Side-chain changes in a minibinder against an RteC domain-containing protein

The target was an RteC domain-containing protein from Sphingobacterium, possibly a single domain of it.

Target sequence: MKYPLNKIIDKIHHQEEKFLSNSSCLIDAAKQMTFYLQGLLSAVKKYVLNEDLKNDEEEVQFFRTIKPQILGRLIYYNKVYRIDTTYAVTNGKMY

Starting minibinder sequence: MKEEKKKRIRELLEEFKEIMLKGAGKNPGDRELVREAVEKVIENPGDMEAFKQLLIKLLDVNKNVSDEDKFRVMEIVEEVQELIEELNQ

All structures and outcomes here were computed rather than measured, with the effect of each change inferred from a prediction of the complex.

The first step made the change V73L, and computed binding went up. Val73, in the binder's helix 4, lay against the target's Phe35, and leucine kept that contact. Its extra carbon may have let it fit more snugly against the aromatic ring. Elsewhere, the binder's Gln53 and Asn62 gained hydrogen bonds to the target's Asp28 and Gln38, while the binder's Lys63 lost one to the backbone of the target's Asp84. This variant became the parent sequence.

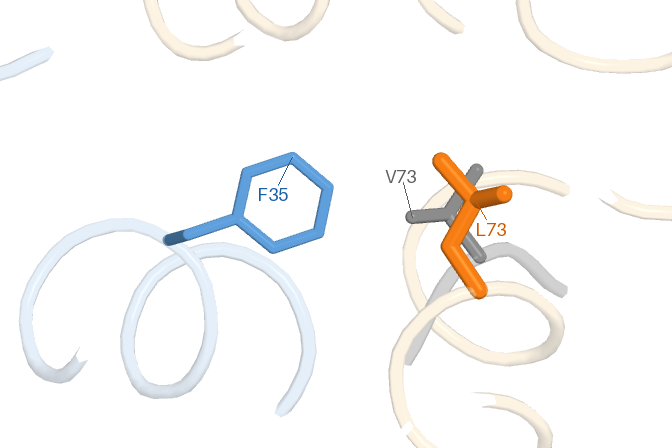
V73L beside the target's Phe35, with the old side chain in gray, the new one in orange and the target's residue in blue. These views use one predicted model apiece and draw its polar contacts as dashes; only those that persist from model to model count as bonds in the text.

With K52G, predicted binding was stronger. Lys52, in binder helix 3, had rested against the target's Phe19 and Gln32, whereas glycine only grazed Gln32. The binder's Met48 also came into contact with the target's Asn22. A long, flexible, charged side chain can be costly to confine at an interface, so the lysine may have cost more than its contacts returned. Gly52 joined Leu73 in the parent sequence.

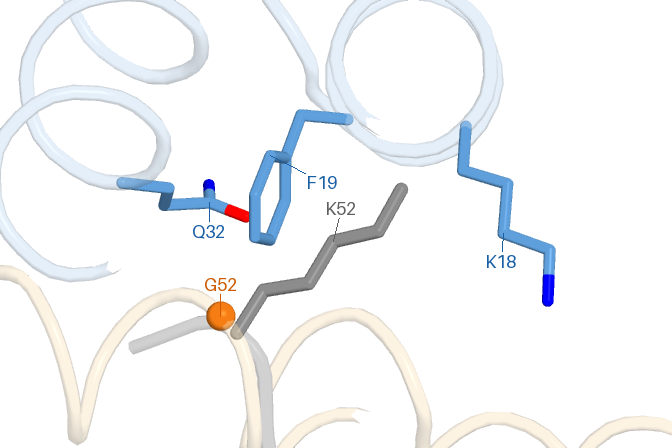
K52G with the target's Lys18, Phe19 and Gln32.

Step three combined I56A and E68D, and computed binding stayed about level. In binder helix 3, Ile56 had touched the target's Asp28, Lys31 and Gln32, but alanine reached only Lys31. In helix 4, Asp68 preserved the salt bridge to the target's Lys46. New hydrogen bonds, from the binder's Glu49 and Gly52 backbone to the target's Ser24 and Gln32 respectively, may have offset the losses. Neither change was kept.

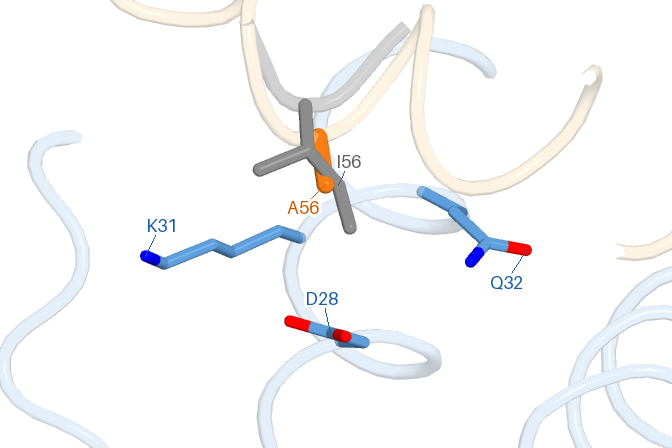
I56A with the target's Asp28, Lys31 and Gln32.

The change M1S was predicted to weaken binding greatly. Met1, in a loop at the binder's N terminus, had made no consistent contact with the target, yet the serine variant could not be placed on the target with confidence. The contacts did not explain this result, and Met1 stayed.

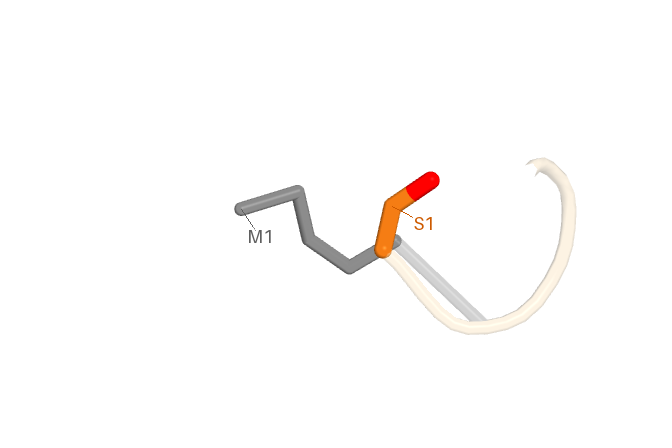
M1S laid onto the parent's pose, with no target residue near enough to draw.

When M74E and E85Y were made together in helix 4, computed binding fell sharply, and no reliable complex emerged. The binder's Met74 had nestled against the target's Tyr36, Gly39 and Leu40, a largely nonpolar patch where a carboxylate would probably lose water without gaining a partner. The binder's Glu85 had formed a salt bridge with the target's Lys18, which neutral tyrosine could not reproduce. Either change could have been responsible, and both were dropped.

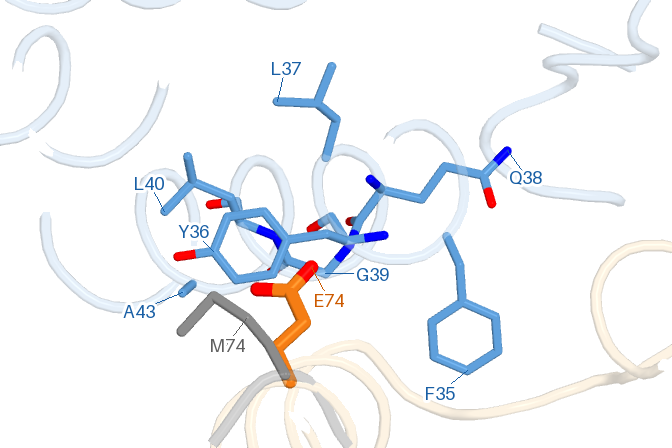
M74E laid onto the parent's pose, among target residues including Tyr36, Gly39 and Leu40.

Step six made E68D alone, leaving predicted binding essentially unchanged. The shorter acid still formed a salt bridge with the target's Lys46, so side-chain length seemed to matter little here. The result also suggested that I56A had been roughly neutral in step three. The parent sequence kept Glu68.

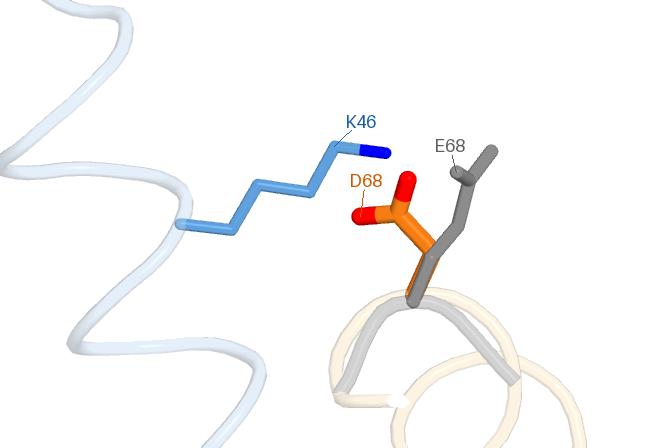
E68D with the target's Lys46.

After Q81K, predicted binding was far weaker. Gln81, in binder helix 4, had made a hydrogen bond to the target's Gln15, and the lysine variant had no dependable placement. An amide can both donate and accept hydrogen bonds, while lysine only donates, and its positive charge may have been repelled by the target's nearby Lys18. The change was discarded.

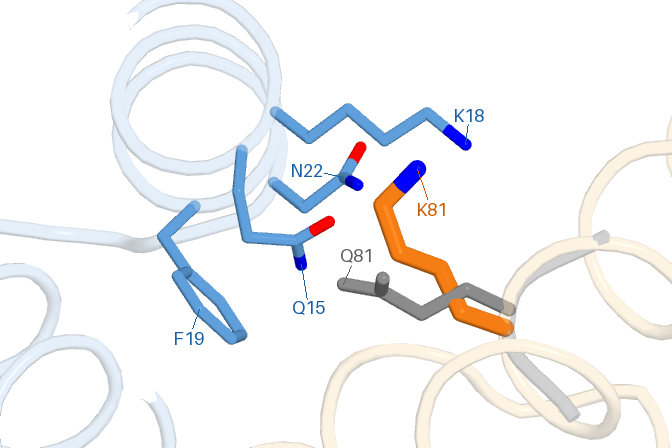
Q81K laid onto the parent's pose, with the target's Gln15, Lys18, Phe19 and Asn22.

Step eight introduced L55F in helix 3, and computed binding went down. Like the binder's Leu55, phenylalanine touched the target's Phe19, Gln32 and Phe35. However, the binder's Leu73 and Val77 both lost contact with Phe35. The bulkier ring may have disturbed the way helix 4 met the target, so that keeping its own contacts was not enough. Leucine was retained.

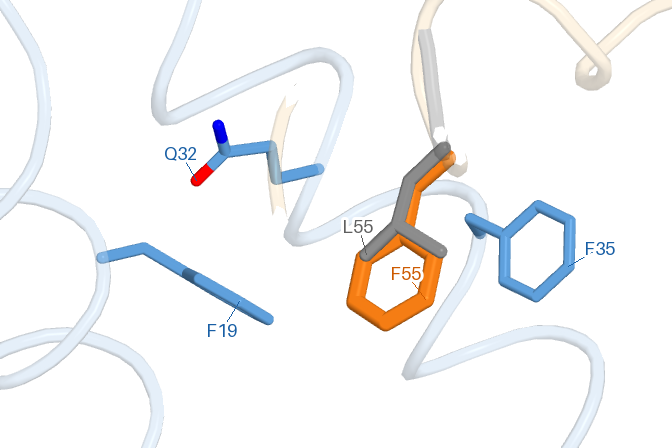
L55F with the target's Phe19, Gln32 and Phe35.

At the same position, L55N was predicted to weaken binding. Asparagine still touched the target's Phe35 but no longer reached Phe19 or Gln32, and the binder's Val77 shifted from Phe35 to Phe19. A small polar amide probably filled the space between these aromatic rings poorly. Together with L55F, this pointed to a preference for a medium-sized nonpolar side chain, and Leu55 stayed.

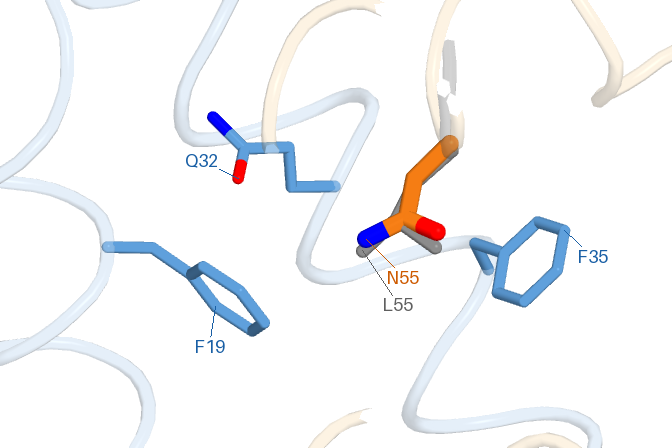
L55N with the target's Phe19, Gln32 and Phe35.

The change D67H sent computed binding far down. Asp67, in binder helix 4, had sat against the target's Ser42 and made a hydrogen bond to it. With histidine, the binder's position became uncertain. A larger, mostly neutral ring was probably a poor substitute for a compact acid beside the target's Lys45 and Lys46. The parent sequence was unaltered.

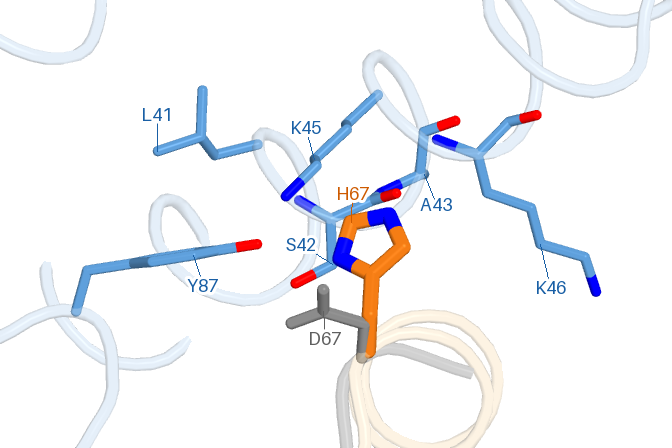
D67H laid onto the parent's pose, near target residues including Ser42, Lys45 and Lys46.

Step eleven paired Q53E with E78N, and predicted binding was much weaker, with no trustworthy arrangement of the two chains. In binder helix 3, Gln53 had made a hydrogen bond to the target's Asp28, so glutamate would have set two acids side by side. In helix 4, Glu78 had formed a salt bridge with the target's Lys11 and a hydrogen bond with its Tyr36, and asparagine offered no charge and less reach. The two possible effects could not be separated, and neither change was kept.

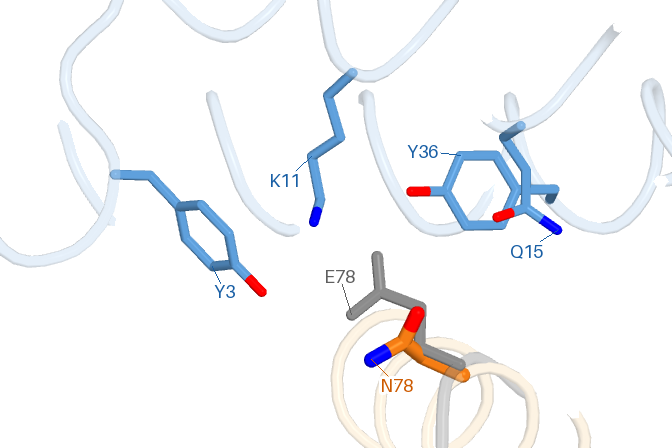
E78N laid onto the parent's pose, with the target's Tyr3, Lys11, Gln15 and Tyr36.

Together, A37S and K40E were predicted to strengthen binding. Both positions lay in binder helix 2 and had no consistent target contact before or after. Elsewhere, the binder's Asp60 no longer sat close to the like charge of the target's Asp84, and the binder's Glu68 lost its salt bridge to the target's Lys46. Reduced repulsion or the binder's more negative overall charge may have helped, but the contacts gave no direct explanation and singled out neither change. Both entered the parent sequence.

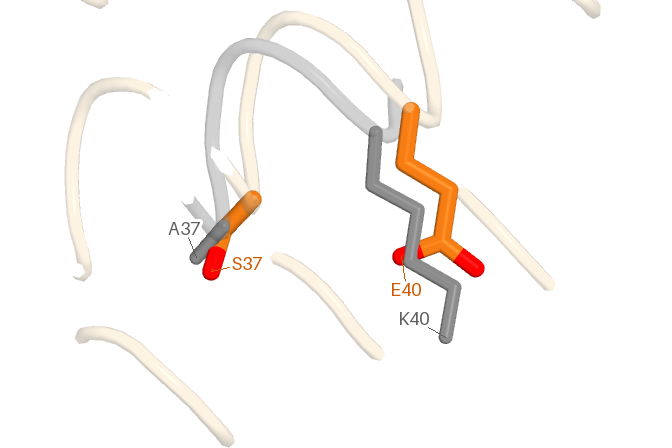
A37S and K40E, with no target residue near enough to draw.

With F16L and F71H, computed binding dropped steeply, and the complex could not be modelled with confidence. Phe16 had reached from binder helix 1 to the target's Phe35, while Phe71 in helix 4 had covered the target's Ala43. Leucine may have been too short for the first contact, or histidine too polar for the second. Both phenylalanines were retained.

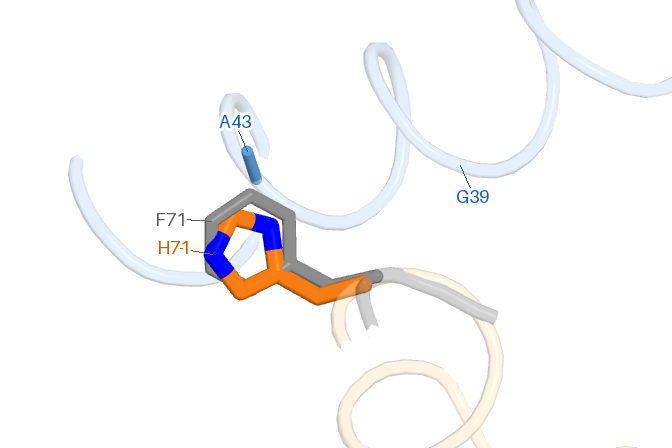
F71H laid onto the parent's pose, with the target's Gly39 and Ala43.

Step fourteen combined the reversion S37A with G52S, and predicted binding was weaker. Binder position 37 still had no consistent target contact. The binder's Ser52 gained a hydrogen bond to the target's Gln32, but its neighbour Gln53 lost the one to the target's Asp28. Even a small side chain at position 52 may have been unwelcome, although removing Ser37 could also have explained the decline. The parent sequence kept Ser37 and Gly52.

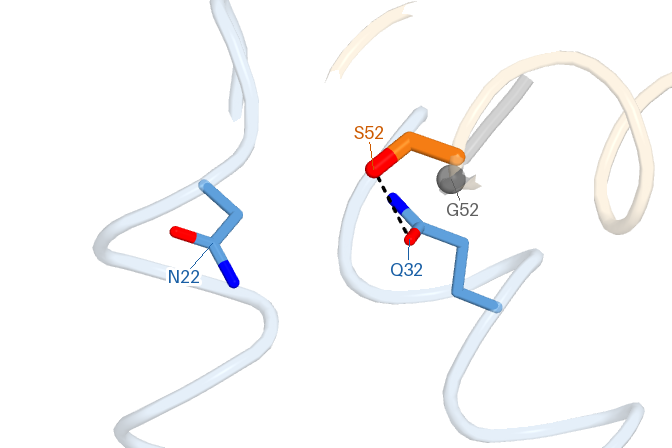
G52S with the target's Asn22 and Gln32.

The helix 3 pair I56L and K63W was predicted to weaken binding severely, leaving no credible bound structure. The binder's Lys63 had formed a salt bridge with the target's Asp84 and leaned on its Tyr87, and tryptophan removed the charge while adding bulk. Leucine altered the branching of a side chain that had met the target's Asp28, Lys31 and Gln32. Alanine had seemed tolerable there, but leucine could have clashed where alanine did not, so the cause remained open. Both changes were discarded.

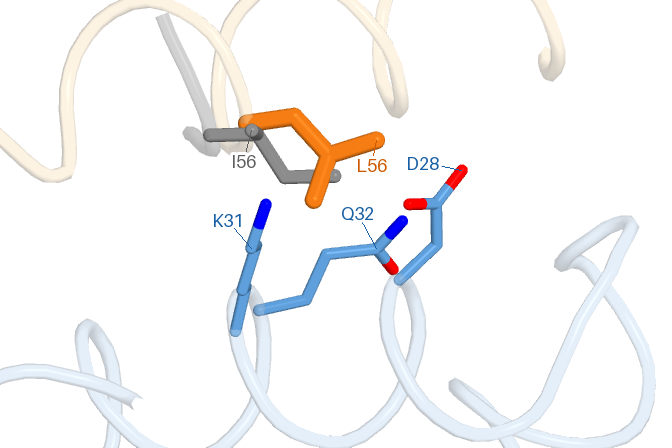
I56L laid onto the parent's pose, with the target's Asp28, Lys31 and Gln32.

Step sixteen made D67E, and computed binding went down. In this parent sequence, Asp67 had both a hydrogen bond to the target's Ser42 and a salt bridge to its Lys45. Glutamate kept the first and lost the second, although the binder's Glu68 regained its bridge to the target's Lys46. Taken with D67H, this suggested that the site needed aspartate's short reach as well as its charge. Asp67 stayed.

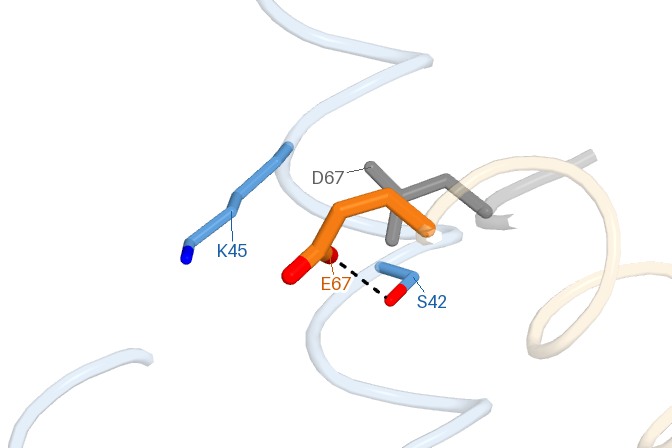
D67E with the target's Ser42 and Lys45.

Predicted binding held about steady after L55M. Methionine touched the target's Phe19, Gln32 and Phe35, just as leucine had. Being nonpolar, flexible and close to leucine in volume, it plausibly suited a space that had disfavored both phenylalanine and asparagine. It was not carried forward.

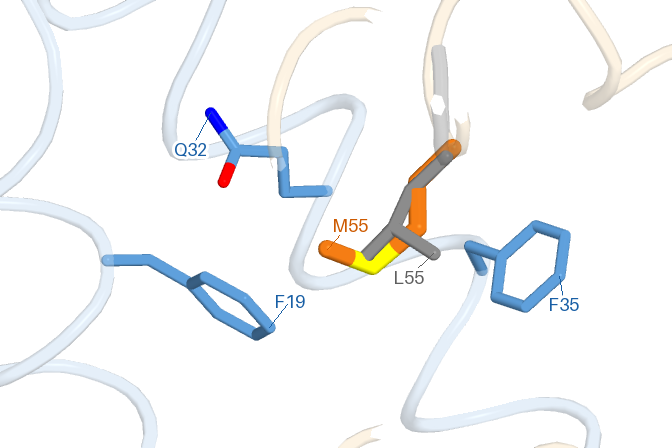
L55M with the target's Phe19, Gln32 and Phe35.

When E49D was combined with L55F in helix 3, predicted binding was far weaker. The binder's Glu49 had brushed the target's Asn22 and Ser24, and aspartate brushed only Asn22. Phe55 kept leucine's partners, but the binder's Val77 again lost the target's Phe35, and the binder's Gln53 lost its hydrogen bond to the target's Asp28. The fall exceeded that for L55F alone, hinting at an added cost from E49D, although the parent sequences differed. Neither change was kept.

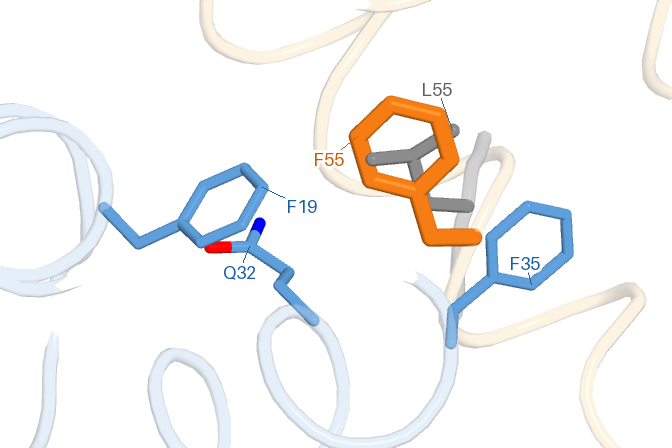
L55F, from the paired change, with the target's Phe19, Gln32 and Phe35.

The best design carried A37S, K40E, K52G and V73L. Its interface was modelled with confidence, and its predicted binding was far stronger than that of the starting design.

Final sequence: MKEEKKKRIRELLEEFKEIMLKGAGKNPGDRELVRESVEEVIENPGDMEAFGQLLIKLLDVNKNVSDEDKFRLMEIVEEVQELIEELNQ

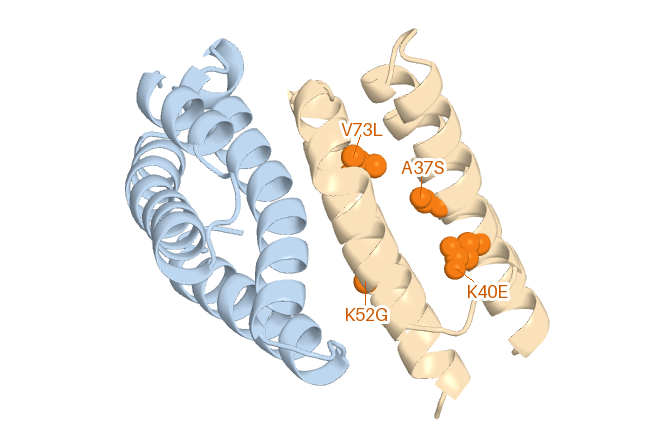
The whole final complex, with the target in pale blue, the binder in pale orange and the side chains that differ from the start as orange spheres.

Overall, the predictions favored a binder whose helices 3 and 4 surrounded the target's Phe35 with nonpolar side chains: Leu55, Leu59, Leu73 and Val77, joined by Phe16 from helix 1. Position 55 suited leucine or methionine, position 73 did better with leucine than valine, and position 52 did better with glycine than lysine. The binder's Met74 and Phe71 extended this surface over the target's Tyr36, Gly39, Leu40 and Ala43.

Around that core, the predictions favored closely matched polar partners, most clearly aspartate at 67 for the target's Ser42 and Lys45, and glutamine at 81 for its Gln15. The binder's Gln53, Lys63, Glu78 and Glu85 paired with the target's Asp28, Asp84, Lys11 and Lys18 respectively. These four binder residues, like Phe16, Phe71 and Met74, were changed only in pairs, so their individual importance remained uncertain. Ser37 and Glu40 were favored together, away from the interface.

The choices to avoid, by these predictions, were an aromatic ring or a small polar group at binder position 55, a longer acid or histidine at 67, lysine at 81 and, for no evident reason, serine at 1.